# Substitutions in a minibinder against a deazaflavin-dependent oxidoreductase

The surface covered by this 94-residue minibinder ran from a hydrophobic N-terminal segment across a nonpolar patch to loops bearing arginines and tyrosines. It belonged to a nitroreductase family deazaflavin-dependent oxidoreductase from the Terrabacteria group. All structures and binding outcomes here were predicted, and none was measured.

Target sequence: MPTYRRLIIAWLFVPLHRLVFRLSGGRLLGRLEGHGILILVTRGRRSGKQRSSPLMYFRFDGSDDLIVVASNYGQDHHPAWYLNAAADPAVSVETAGARFSAEAHIARGPEREALFARVADANARFAGYRAATDREIPVVALRRVAP

Starting binder: DEPKVVVFLVDVIITDENGNEVPSVKTVVPAIVDLGNDEDEEDQIDEALQTITFALQETLGPKKFDPAKFMKNKKALKKFKKQYKKLKKQLKKQ

The predicted pose of the binder on its target:
């Protein structure tokens, strides 16, 4: 099993930025491990400016909600997108070819547990993320707001 | 004024079960650096890390890259944050 010991970063500057962005950035809205990816647009809780976060999402029978999980890969702190959405639940969602307004509903108690169990059934990595931290990992239902 | 696209060359050092380093995997990760918004800097760093992690998952696949283990390497993440802040300052001077 591999162990990651070092992250070495270098950067290449501005003159090629639009070409590199088109070749790479557009791929982030695809799929990862058989699940769809969305871009969640939140209002930055400190700046008031828009922030964009790519998230794996889940869709379950009986609901049009898009489920996202603030697992942060099992780290002990909440991801920024969750903190922003908790402070201002009026968010926007971008999926392949669609953009819409949504309300971020934070699932609590039994609802959270049920949704997390369904997510872990759909992608076993999330059970691992939960096991890696004592933090109660938030589960957020993104509910489309009618025009 | 505009956010700049920065290409991260990410060099992932892999250690086998015996602690020996095997040949590293290198990949290129484009990211956007927002030069004019220091109030959200920690959030920007988190967003860049999430983007890098997705790119590594896509490039390396599930057998070669475990995002949970990557994100538990606090020493490497601390170095990334320092490098990100240094990069941001260098880009502002231009």
């Amino acid at each position: 099993m591999p162990t990651y010991r070092r992250l070495i970063i270098a950067w290449l500057f501005v003159p090629l930025h639009r070409l590199v962005f088109r070749l790479s950035g557009g791929r982030l809205l695809g799929r990862l491990e058989g699940h769809g990816i969305l871009i969640l647009v939140t209002r930055g809780r400190r700046s008031g400016k828009q922030r964009s976060s790519p998230l794996m999402y889940f869709r379950f029978d009986g609901s049009d909600d898009l489920i996202v999980v603030a697992s942060n890969y099992g780290q002990d702190h909440h991801p920024a997108w969750y903190l922003n959405a908790a402070a201002d639940p009026a968010v926007s969602v971008e999926t392949a070819g669609a953009r819409f307004s949504a309300e971020a509903h934070i699932a609590r108690g039994p609802e959270r547990e049920a949704l997390f169990a369904r997510v872990a059934d759909a992608n076993a990595r999330f059970a691992g993320y939960r096991a890696a931290t004592d933090r109660e990992i938030p589960v957020v239902a993104l509910r489309r707001v009618a025009p | 004024d505009e956010p700049k696209v920065v290409v991260f060359l990410v060099d992932v050092i892999i250690t086998d079960e015996n602690g020996n380093e095997v040949p590293s995997v290198k990949t290129v990760v484009p990211a956007i650096v927002d030069l004019g918004n220091d109030e959200d800097e920690e959030d920007q760093i988190d967003e860049a890390l999430q983007t890098i992690t997705f790119a590594l998952q896509e490039t390396l696949g599930p057998k070669k890259f475990d995002p949970a283990k990557f994100m538990k390497n606090k020493k490497a993440l601390k170095k990334f944050k320092k490098q990100y802040k240094k990069l941001k300052k260098q880009l502002k001077k231009q």

## Glu58 to Met

This mutant came out far ahead in the prediction and became the parent sequence. Glu58, in the binder's first helix, had only grazed target Leu32, whereas methionine lay against target Phe13, Leu29 and Leu32 in a shifted pose. Replacing a charge with a flexible nonpolar chain probably suited this greasy patch.

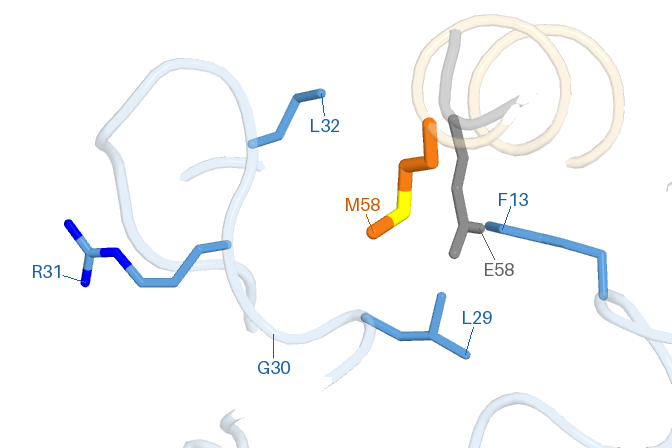
Glu58 to Met, with the old side chain (gray) overlaid on the new (orange) and target residues including Phe13, Leu29 and Leu32 in blue. In every panel, a dashed line is a polar contact in that particular model; only those that persist from model to model count as bonds in the text.

## Asn37 to Gln and Gln57 to Asn

The modelled interaction got weaker. Binder loop residue 37 lost its hydrogen bond to target Ser47, while residue 57 left target Leu32 and Tyr73 to hydrogen-bond with Glu33 and Arg125. The pose moved, and either substitution could have been responsible.

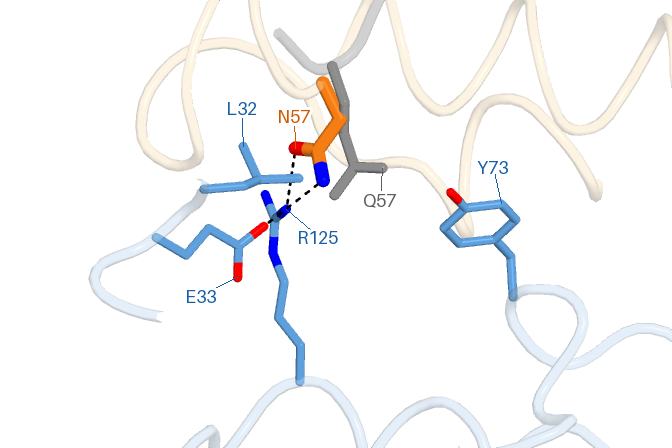
Gln57 to Asn among target Leu32, Glu33, Tyr73 and Arg125.

## Glu39 to Asp

Shortening this acid was predicted to be tolerated, without gain. The binder loop residue had only brushed target Arg46 and Ser47, and aspartate still brushed Arg46, so little seemed to be at stake.

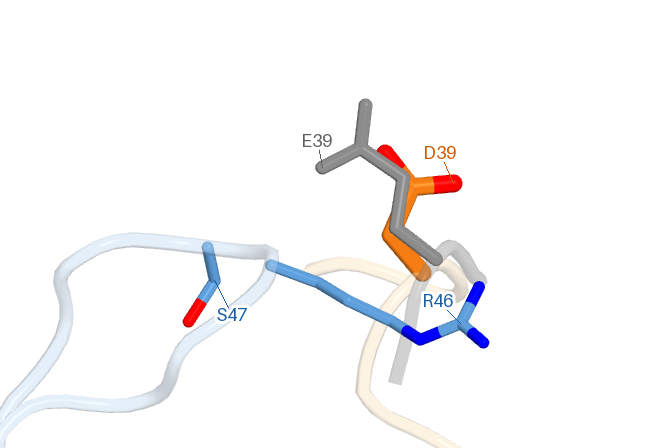
Glu39 to Asp beside target Arg46 and Ser47.

## Thr15 to Lys and Glu47 to Ala

This pair fell behind in the prediction. Binder strand position 15 made no lasting contact either way. In the first helix, alanine gave up Glu47's salt bridge to target Arg51 and its contact with Ala80, and the pose shifted. The lost charge pair was the likelier cause, though it was not tested alone.

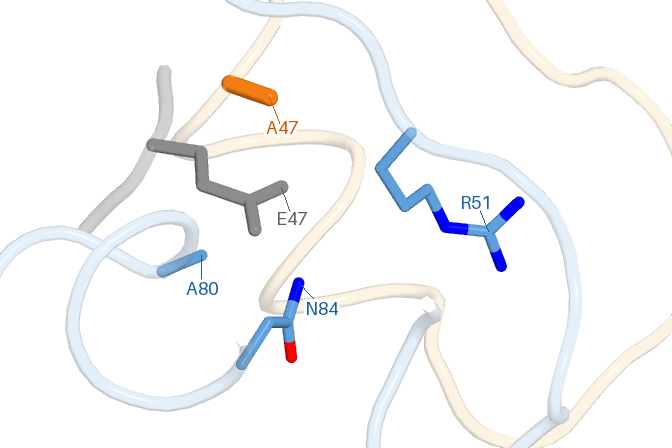
Glu47 to Ala near target Arg51, Ala80 and Asn84.

## Ile32 to Met

Predicted binding stayed about level. Methionine reached from the binder's third strand to target Pro15, where isoleucine had made no consistent contact, but the extra reach brought no evident benefit and was not kept.

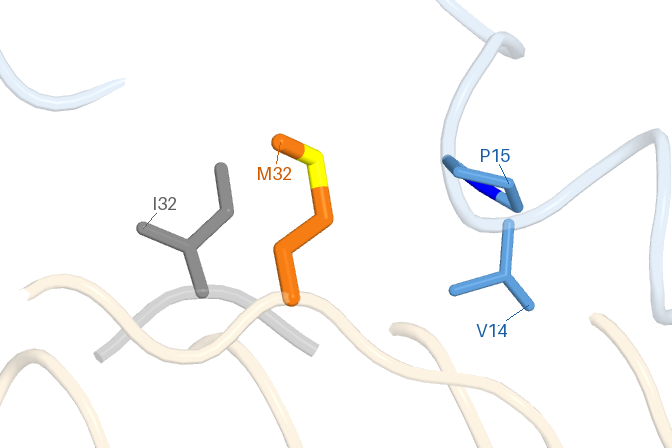
Ile32 to Met beside target Val14 and Pro15.

## Glu17 to Arg and Val28 to Asn

The double mutant was expected to be a weaker binder. Its loop position 17 had no stable contact before or after, and strand position 28 lost a glancing one with target Ala10. The pose shifted, separating binder Pro30 from target Ala10 and Val14. Asparagine may have suited the strand less than valine, but the two effects were not separated.

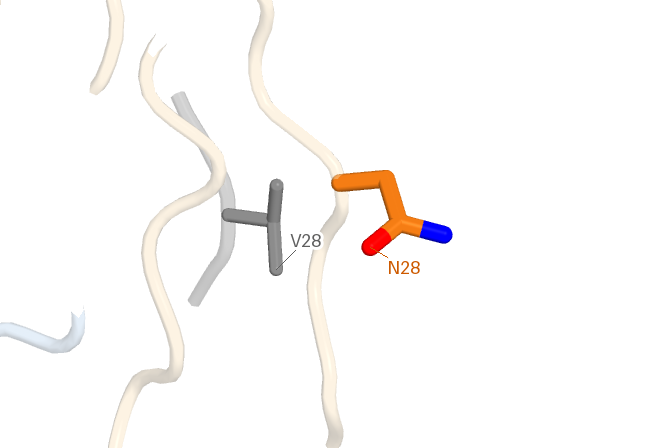
Val28 to Asn, with the old binder overlaid on the new pose and no target residue near enough to draw.

## Ala55 to Phe

The prediction hardly changed. Both side chains at this first-helix position touched target Phe13, so the ring apparently found room but no additional partner.

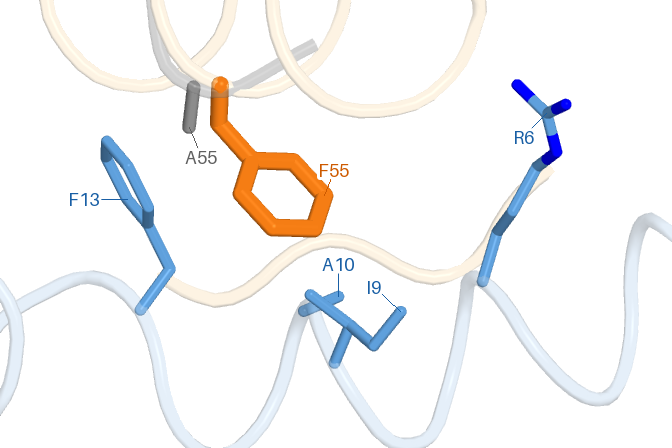
Ala55 to Phe with target Arg6, Ile9, Ala10 and Phe13.

## Ala31 to Leu

This third-strand substitution was predicted to be damaging. Alanine had skimmed target Val14, but leucine held no contact, and binder Pro30 came away from target Ala10 and Val14 as the pose moved. The larger side chain perhaps did not fit the original arrangement.

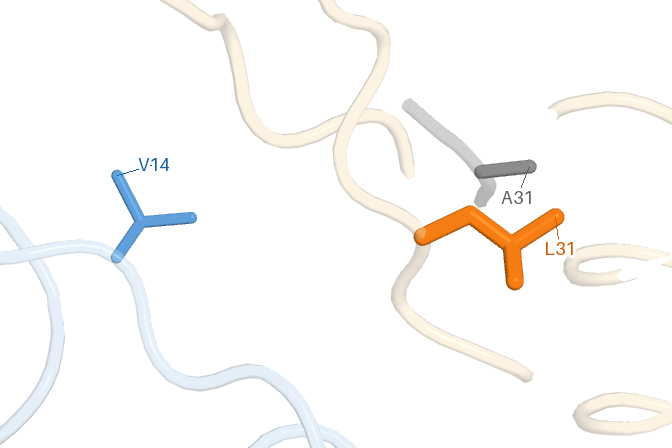
Ala31 to Leu near target Val14.

## Thr53 to Asn

The modelled interaction was about as strong as before. Either side chain rested against target Tyr73 from the first helix, suggesting that both small polar residues could serve there.

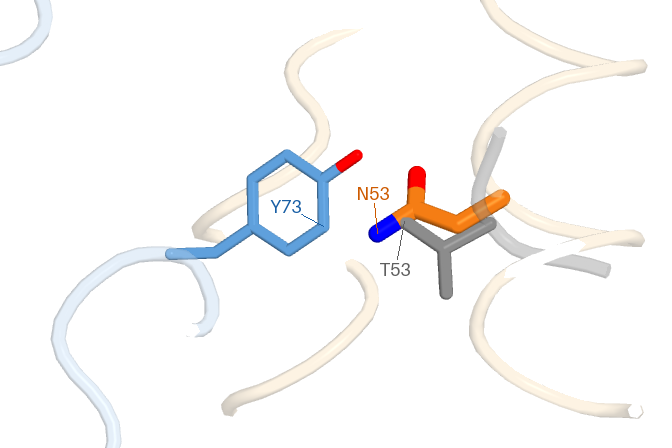
Thr53 to Asn beside target Tyr73.

## Lys26 to Gln

Removing this third-strand charge was predicted to be neutral. Lysine had no regular partner and glutamine merely grazed target Leu7, consistent with a peripheral position.

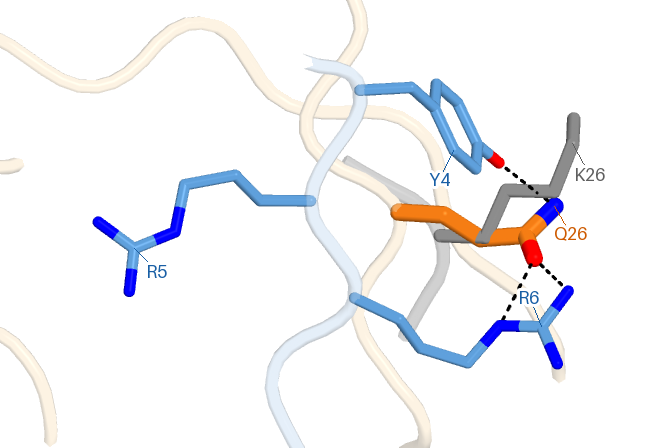
Lys26 to Gln near target Tyr4, Arg5 and Arg6.

## Asp40 to Glu

This mutant drew level with the parent sequence in the prediction and was not kept. The longer loop residue retained a hydrogen bond to target Ser47, adding bonds to the backbone of Arg46 and Ser47 and a salt bridge to Arg51. Binder Asp43, however, lost its bridge to target Arg46, which may have offset the gains.

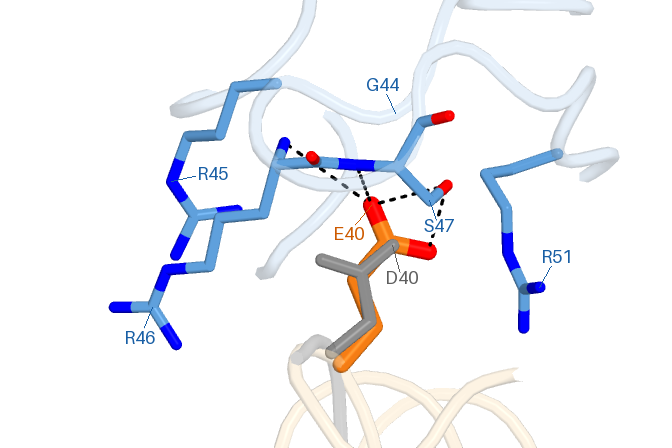
Asp40 to Glu with target Arg45, Arg46, Ser47 and Arg51.

## Gln57 to Asn

On its own, this substitution weakened the modelled interaction. Asparagine still touched target Leu32, but exchanged the hydrogen bond to Tyr73 for bonds to Glu33 and Arg125. The pose shifted, and binder Asp66 lost its salt bridge to target Arg125. Glutamine's extra methylene probably placed the amide better, and its loss could explain the earlier result alongside Asn37 to Gln.

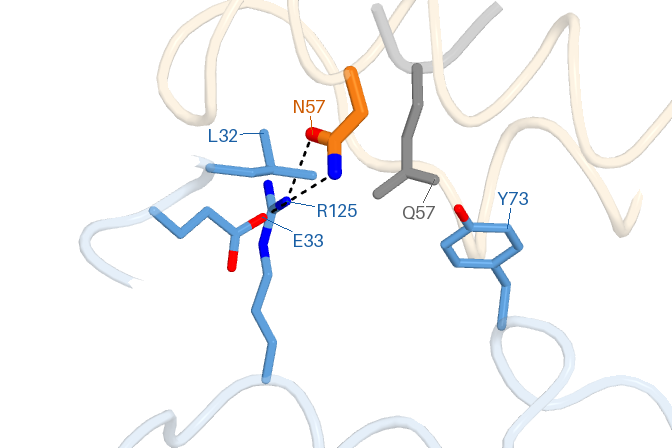
Gln57 to Asn with target Leu32, Glu33, Tyr73 and Arg125.

## Ala68 to Met

Methionine here was predicted to be advantageous and joined Met58 in the parent sequence. This second-helix position contacted target Tyr129 before and after, so the longer side chain plausibly covered more of the same ring. Elsewhere, binder Thr27 gained contact with target Leu7.

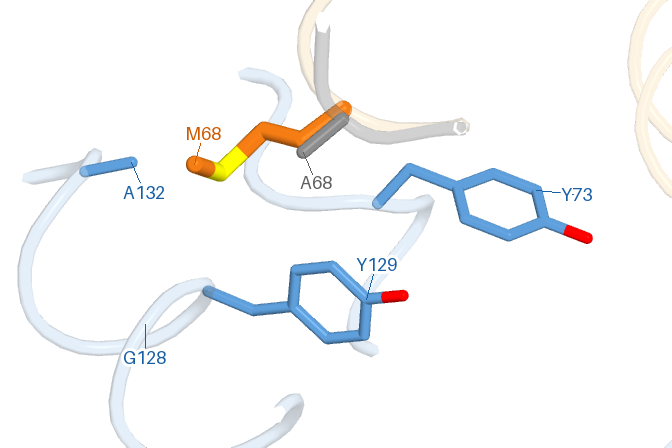
Ala68 to Met near target Tyr73, Gly128, Tyr129 and Ala132.

## Pro30 to Gly and Phe54 to Met

The pair came out ahead in the prediction, and both were carried forward. Binder Pro30 had lain against target Trp11 and Val14, while glycine only brushed Val14 and Pro15. In the first helix, Met54 kept phenylalanine's contacts with target Ile37 and Pro54 and traded Leu32 for Leu55. A flexible chain may have fitted better, or glycine may have relaxed the strand; neither was tested alone.

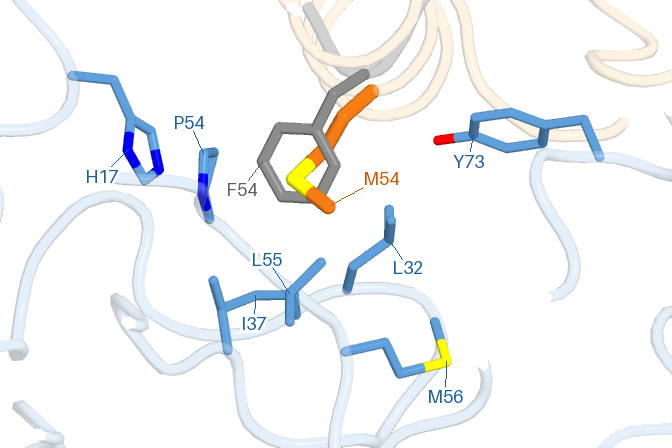
Phe54 to Met among target residues including Leu32, Ile37, Pro54 and Leu55.

## Ile32 to Arg and Ile52 to Val

Together these were expected to give a weaker binder. In the parent sequence, Ile32 now touched target Pro15, and first-helix Ile52 touched target Val14. Both contacts vanished in a shifted pose, with arginine only skimming target Ser52. Lost nonpolar packing at either position could have accounted for the result.

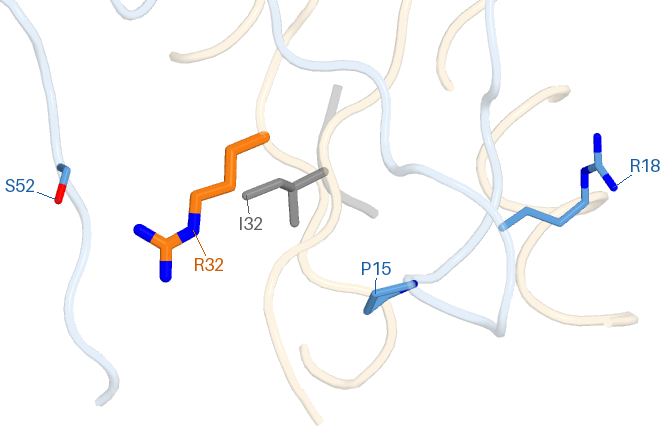
Ile32 to Arg near target Pro15, Arg18 and Ser52.

## The final design and the target's preferences

The best design combined Pro30 to Gly, Phe54 to Met, Glu58 to Met and Ala68 to Met. It came out far ahead of the start in the prediction, with a confidently modelled interface.

Final binder: DEPKVVVFLVDVIITDENGNEVPSVKTVVGAIVDLGNDEDEEDQIDEALQTITMALQMTLGPKKFDPMKFMKNKKALKKFKKQYKKLKKQLKKQ

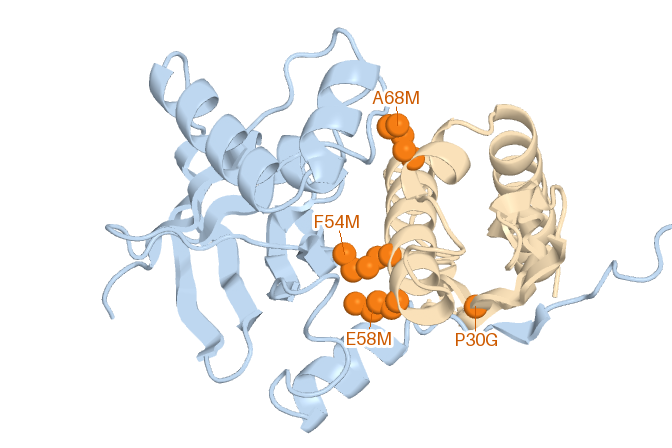
The final complex, with the target pale blue, the binder pale orange and side chains differing from the start as orange spheres.

The predictions favored flexible nonpolar side chains on the binder's helices: above all Met58 against target Leu29, Leu32 and Ile37, then Met68 against target Tyr129 and, together with Gly30, Met54 against target Ile37, Pro54 and Leu55. They also preferred glutamine at binder position 57, long enough to hydrogen-bond with target Tyr73. Binder acids at 40, 43 and 47 complemented the target's Arg45, Arg46 and Arg51.

The predictions disfavored glutamate at binder position 58, a shortened amide at 57 and leucine at 31. Less certainly, because the substitutions came in pairs, they argued for keeping the binder's Glu47, Val28, Ile52 and a nonpolar residue at 32. Extra contacts alone, as with Met32 or Glu40, did not strengthen predicted binding.